# Editing a minibinder against a Burkholderiales DUF1643 protein

The target is a DUF1643 domain-containing protein from Burkholderiales.

Target sequence: MANIQRTAMLSDCSRYRYRLGRRWGDGQPLAFVMLNPSTADGTEDDPTIRKCIGFATRLGYNAIEVVNLFAFRATDPCDLRAAGYPVGPDNNGHIESACRWAPMVICAWGANAKGLQRPVDVLRMLAAWGCEPMALRVAAGGIPAHPLMLPYSCSPVPF

Starting binder, 83 residues: MKRLKKSNRKKYRKELKEVIKSFRENNDIEGLIDYLVELAEALEDEEDQDEFEEVLEILLQKIMRKRKGAFEELIEVVEEFLK

Predicted starting complex, target first:
Amino acid sequence: MANIQRTAMLSDCSRYRYRLGRRWGDGQPLAFVMLNPSTADGTEDDPTIRKCIGFATRLGYNAIEVVNLFAFRATDPCDLRAAGYPVGPDNNGHIESACRWAPMVICAWGANAKGLQRPVDVLRMLAAWGCEPMALRVAAGGIPAHPLMLPYSCSPVPF
Amino acid sequence: MKRLKKSNRKKYRKELKEVIKSFRENNDIEGLIDYLVELAEALEDEEDQDEFEEVLEILLQKIMRKRKGAFEELIEVVEEFLK
């Protein structure tokens, strides 16, 4: 993947990243719904994003769009919790833009979303748009697993 | 929580030594992730796999943030499962 187009939609204050895009060919992007964006330095490829690219490639896509339950940039889930789980004022609109007409929507927010209301709210939004939420793997409690620890052999299933 | 079959433990302990060396010498995070994914797949019980993956995911994210001691903690977790 030597020639990947990279995009990001940040808030003016840079505390929120509403959408991250990667493109290596033509076609509609595969949509991923994650927990929240990382603040890690981007001079190296983020392993989570590399996993998303790998899954999308295996499934026949040439682009991804990543949106989040919470647009607040925090690498540590504890920092997200300490901040009060900020969604971001424009986040629902970006979720709609990435998901509503996507060929497939993969939810992959992982165990750190256990017990939160926000996943329920987002799943209701997806349902209202007629989107069938998919997961690469459904973990205990009906949680769509984070991609980082998943083998590329995982195939999307409804959940 | 079920552990790996006995015949697989020796293989994974040997491979772990290679993974540790590669990460310390070359910051080979991808090799570490690949190893951990393969190890987690070797678990027979799906419930045990979920718990193991969750712990390793958290520790991997700490390693990506360069938290001091996170790599050593992850190795301790893996070594415990390989006993």

All structures and outcomes here are computed predictions, with no measured affinities behind them.

## Helix 3 and the target's Arg137

The first mutant is E53Y. In the starting design, our initial baseline, binder Glu53 forms a salt bridge with target Arg137 and rests against Met149. The modelled interaction gets much weaker. Tyrosine lies against the target's Arg137, Met149 and Leu150, while binder Asp50 takes over the salt bridge. Lost charge, added bulk or both could be responsible.

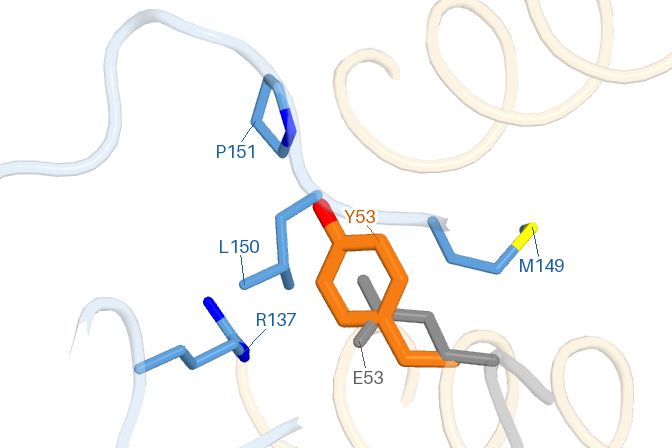
E53Y beside target Arg137, Met149, Leu150 and Pro151, with the old side chain gray, the new one orange and the target's residues blue. Dashes in these pictures mark polar contacts in a single prediction; some don't hold up in repeat predictions, and the text doesn't count them.

E53L replaces the same glutamate, again removing the partner of target Arg137. The prediction is essentially unchanged, so the baseline stays. Leucine only grazes target Met149, but binder Gln61 now meets target His146 and binder Arg65 hydrogen-bonds to the backbone of target Ala74. These adjustments may offset the missing salt bridge.

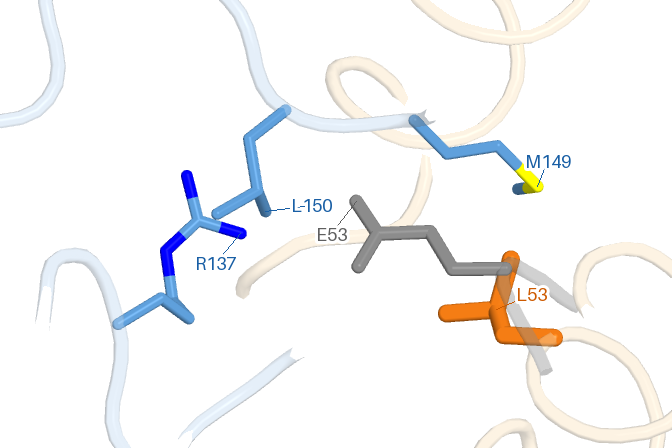
E53L with target Arg137, Met149 and Leu150.

Next, D50P and Q61E go in together. Binder Asp50 touches target Ala139 and hydrogen-bonds to the Ala140 backbone, while binder Gln61 skims target Thr75, His146 and Leu148. This is a much poorer predicted binder. Pro50 hardly reaches target Ala140, Glu61 settles against target Thr75, and binder Glu53 loses its salt bridge. Proline may distort helix 3, though the edits cannot be separated.

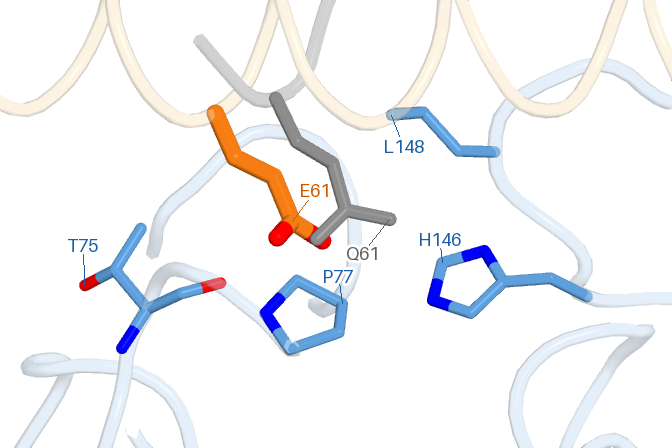
Q61E with target Thr75, Pro77, His146 and Leu148.

## Around the target's Pro47, Arg50 and Met149

I33T and A40F both alter helix 2, where binder Ile33 sits on target Pro47 and binder Ala40 just brushes target Met149. The mutant comes out far behind in the prediction. No reliable bound arrangement emerges, so there are no new contacts to read. Lost hydrophobic cover at 33 and crowding at 40 are both plausible.

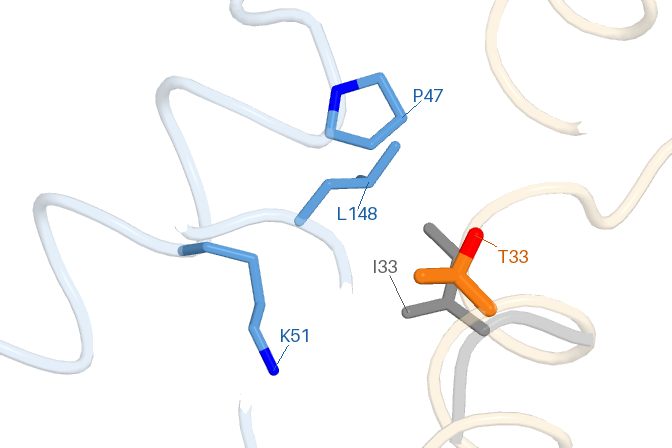
I33T with target Pro47, Lys51 and Leu148.

E30D and L56A shorten two side chains: binder Glu30, which lies along target Arg50 and forms a salt bridge with it, and binder Leu56, which touches target Met149. The modelled interaction gets stronger, and this becomes the baseline. Asp30 keeps the salt bridge and Ala56 still meets Met149. Binder Met64 adds contact with target Asp46, while binder Asp50 leaves target Ala139 and Ala140. Shorter side chains may let the helices seat better, but neither edit can take the credit alone.

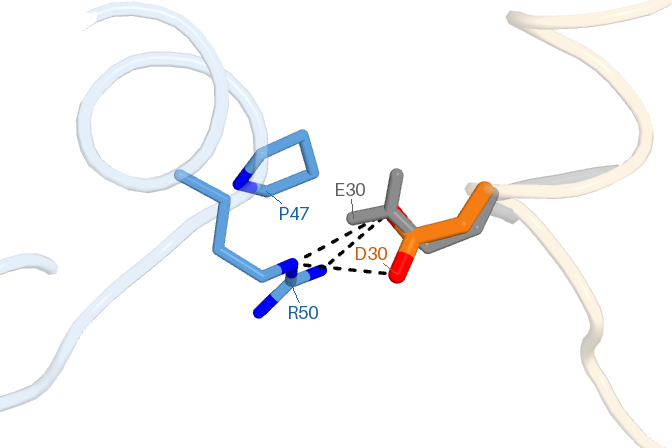
E30D with target Pro47 and Arg50.

D30N with L36R neutralizes the binder's partner for target Arg50 and puts a charge where binder Leu36 contacts target Met149. Predicted binding is much weaker, and the model finds no convincing placement. An arginine probably fits badly against the nonpolar methionine, and the lost negative charge may add to the damage.

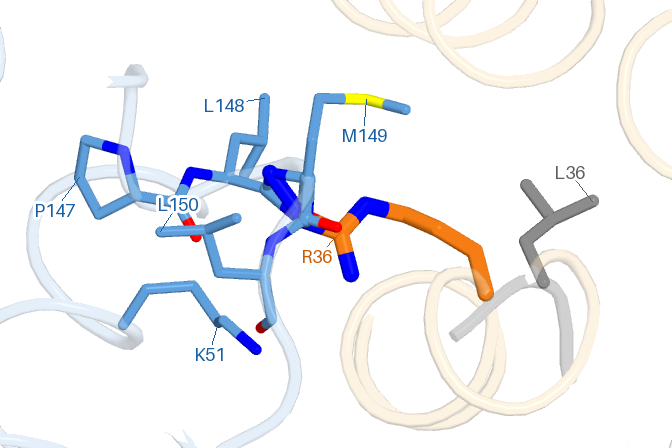
L36R with target Lys51, Pro147, Leu148, Met149 and Leu150.

Another mutant pairs D30N with L60D, changing both the salt bridge to target Arg50 and the binder leucine that covers target Leu148 and Met149. It falls far behind in the prediction. The binder shifts, with Asn30 hydrogen-bonding to target Arg50 and Asp60 to target His146, while binder Asp34 picks up the Arg50 salt bridge. These polar contacts apparently cannot replace the original fit.

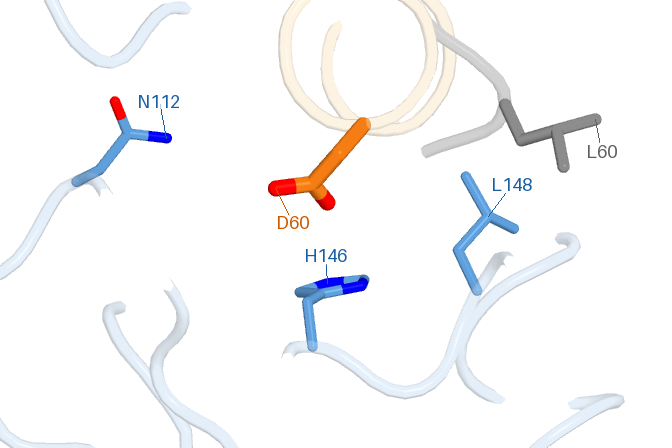
L60D with target Asn112, His146 and Leu148, the old binder overlaid on the new pose.

## From the target's Thr75 loop to Pro151

E41N and R65F change opposite sides of the site. Binder Glu41 leans on target Pro151, and binder Arg65 touches target Thr75 and Asp76, hydrogen-bonding to the Thr75 backbone. The result is a poorer predicted binder. Asn41 scarcely reaches Pro151, and Phe65 spreads over target Thr75, Asp76 and Pro77 but cannot donate the hydrogen bond. Either loss could matter.

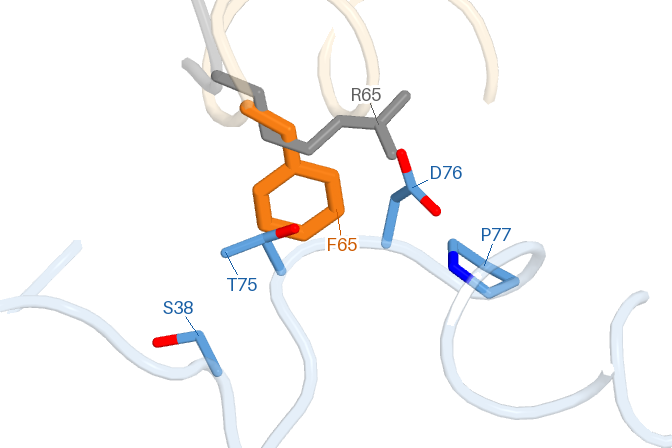
R65F with target Ser38, Thr75, Asp76 and Pro77.

Then come V37A and E57R. Binder Val37 spans target Met149, Leu150 and Pro151, and binder Glu57 lies against target His146 and Leu148. The modelled interaction weakens sharply. Ala37 keeps only Met149, whereas Arg57 retains the glutamate's neighbours. Reduced hydrophobic contact is a likely cause, though the charge reversal may contribute.

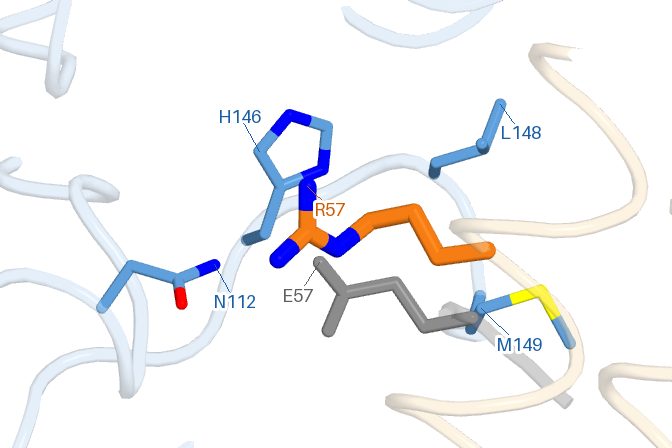
E57R with target Asn112, His146, Leu148 and Met149.

I33S is a single edit to the binder isoleucine resting on target Pro47. It comes out behind in the prediction. Serine gives up Pro47 and hydrogen-bonds to the backbone of target Leu148, and binder Glu54 gains a salt bridge with target Lys114. Since the polar gains do not compensate, position 33 seems to need a nonpolar side chain against the proline ring.

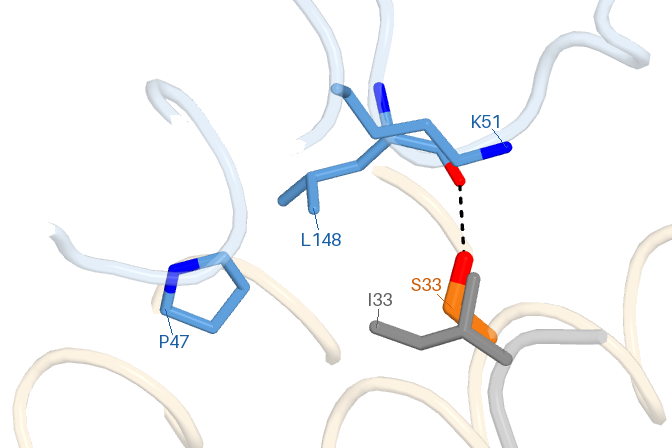
I33S with target Pro47, Lys51 and Leu148.

M64V arrives with E73K. Binder Met64 reaches target Asp46 and Pro47, while binder Glu73, on helix 4, has no lasting target contact. The modelled interaction gets weaker. Val64 reaches only Pro47, binder Arg65 loses its hydrogen bond to target Thr75, and Lys73 stays clear of the target. Valine's shorter reach is the likelier cause, although an indirect effect of the lysine remains possible.

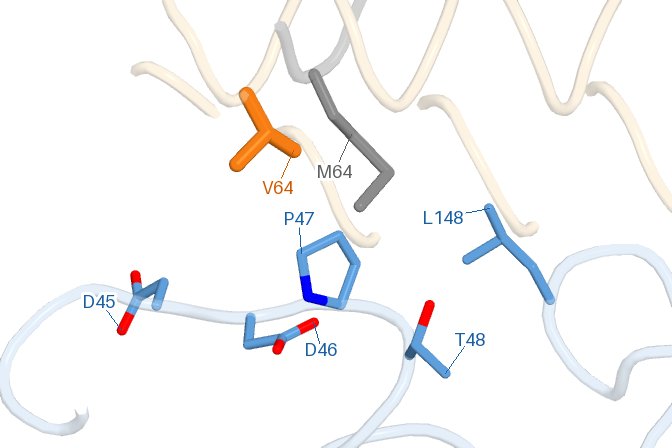
M64V with target Asp45, Asp46, Pro47, Thr48 and Leu148.

E57P and L60Q alter neighbouring turns of helix 3, where binder Glu57 meets target His146 and Leu148, and binder Leu60 meets target Leu148 and Met149. This mutant is a far poorer predicted binder. Pro57 trades His146 for Met149, and Gln60 keeps only Leu148. Proline may kink the helix, and glutamine, like aspartate earlier, probably suits this greasy surface poorly.

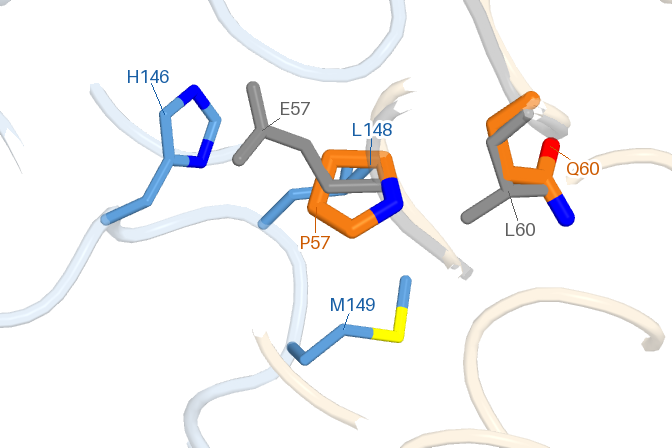
E57P and L60Q with target His146, Leu148 and Met149, the old binder overlaid on the new pose.

## The Arg137 and Met149 region and the binder's loops

E53L now goes onto the baseline carrying E30D and L56A, where binder Glu53 still pairs with target Arg137 and touches Met149. Here it comes out far behind in the prediction. Leucine contacts Met149, but binder Ala56 no longer does, and binder Arg65 loses its hydrogen bond to target Thr75. The salt bridge may matter more now that binder Asp50 no longer holds the nearby target loop.

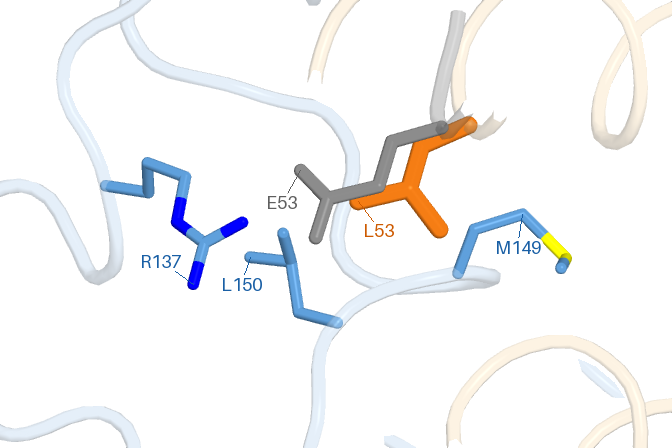
E53L with target Arg137, Met149 and Leu150.

L36Y and R67W introduce two aromatics, replacing binder Leu36 on target Met149 and binder Arg67, a loop residue salt-bridged to target Asp76. The modelled interaction gets much weaker. Tyr36 still touches Met149, but Trp67 finds no stable partner, and binder Leu60 comes off target Leu148 and Met149. Tyrosine may wedge the surfaces apart just as the loop loses its anchor.

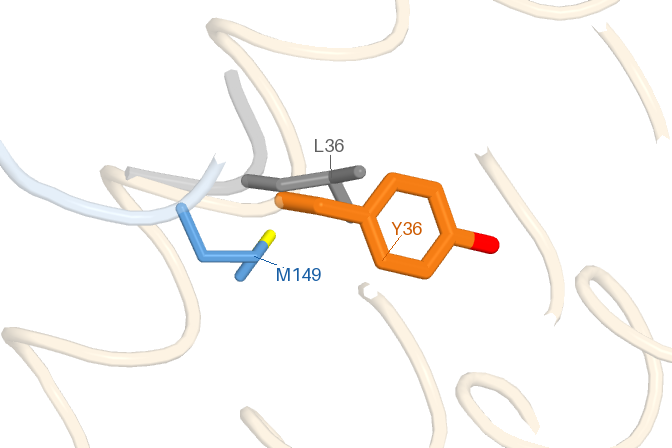
L36Y with target Met149.

D45N removes a charge from binder Asp45, a loop residue with no persistent target contact. The mutant is a better predicted binder and becomes the baseline. Asn45 also stays away from the target, so the contacts do not explain the gain.

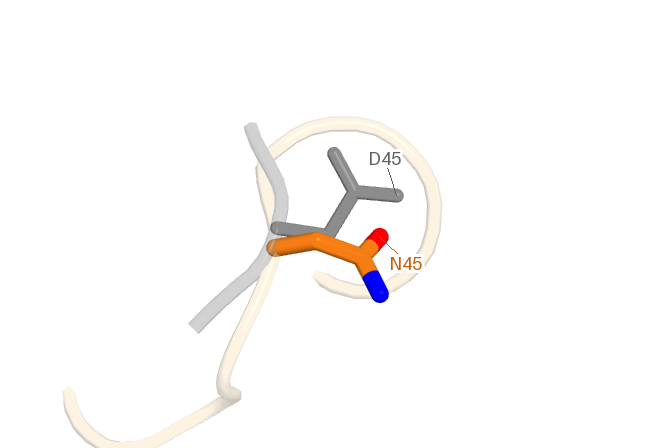
D45N, with no target residue close enough to be drawn.

A40W enlarges the binder alanine that just brushes target Met149. It comes out behind in the prediction. Tryptophan reaches target Arg137, Leu150 and Pro151, but binder Leu60 loses target Met149 and binder Arg67 loses its salt bridge with target Asp76. The large ring seems to gain local contact by disturbing the fit elsewhere.

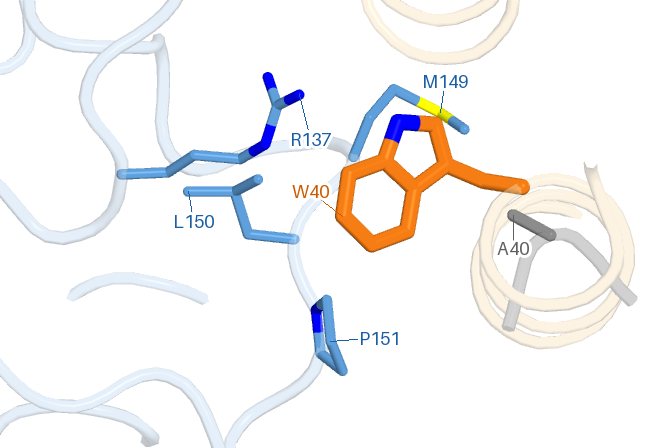
A40W with target Arg137, Met149, Leu150 and Pro151.

A56Q places a longer, polar side chain where binder Ala56 meets target Met149. The modelled interaction gets far weaker, with no dependable binding geometry. Leucine was accommodated here in the starting design, so the polar amide is a likelier problem than size alone.

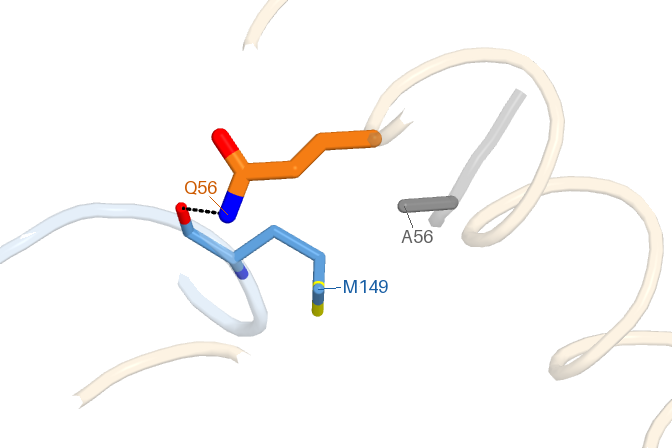
A56Q with target Met149.

E53L is also tested on the baseline that includes D45N, where binder Glu53's steady contact is the salt bridge to target Arg137. It is a much poorer predicted binder. Leucine touches target Met149, while binder Ala56 loses that contact and binder Arg65 leaves target Thr75. The charge pair, dispensable in the starting design, appears to help position helix 3 once E30D and L56A are present.

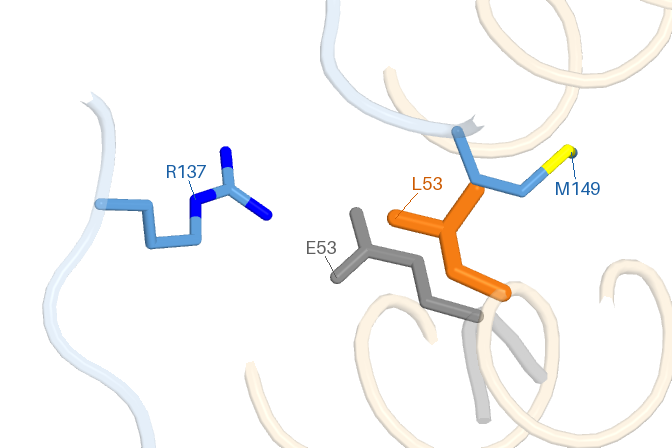
E53L with target Arg137 and Met149.

## What this target wants

The best design carries E30D, L56A and D45N. It comes out far ahead of the start in the prediction, and its interface is modelled with confidence.

Final binder: MKRLKKSNRKKYRKELKEVIKSFRENNDIDGLIDYLVELAEALENEEDQDEFEEVAEILLQKIMRKRKGAFEELIEVVEEFLK

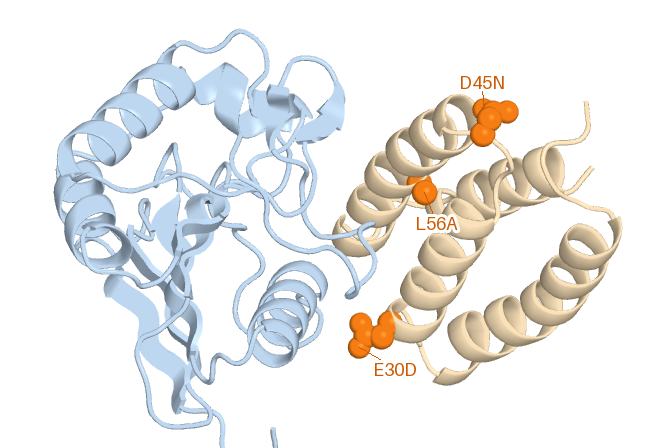
The final complex, with the target pale blue, the binder pale orange and the side chains that differ from the start as orange spheres.

The predictions favor a close, nonpolar fit around the target's Leu148 to Pro151 stretch, supplied by binder Leu36, Val37, Ala56 and Leu60. Target Pro47 is covered by binder Ile29, Ile33 and Met64, where hydrophobic side chains with enough reach appear to suit it.

Around that centre, they favor complementary charges: binder Asp30 for target Arg50, binder Glu53 for target Arg137, and binder Arg65 and Arg67 at target Thr75 and Asp76. Binder Glu41 and Glu57 rest against target Pro151 and His146, respectively. Away from the interface, asparagine is preferred to aspartate at binder position 45, for unclear reasons.

The models argue against polar side chains at binder positions 33, 36, 56 and 60, large aromatics at 40 or 53, and prolines in helix 3, though several of these were tested only alongside another edit. Extra contacts often come with weaker predicted binding, and an edit that is neutral on one baseline can be costly on the next.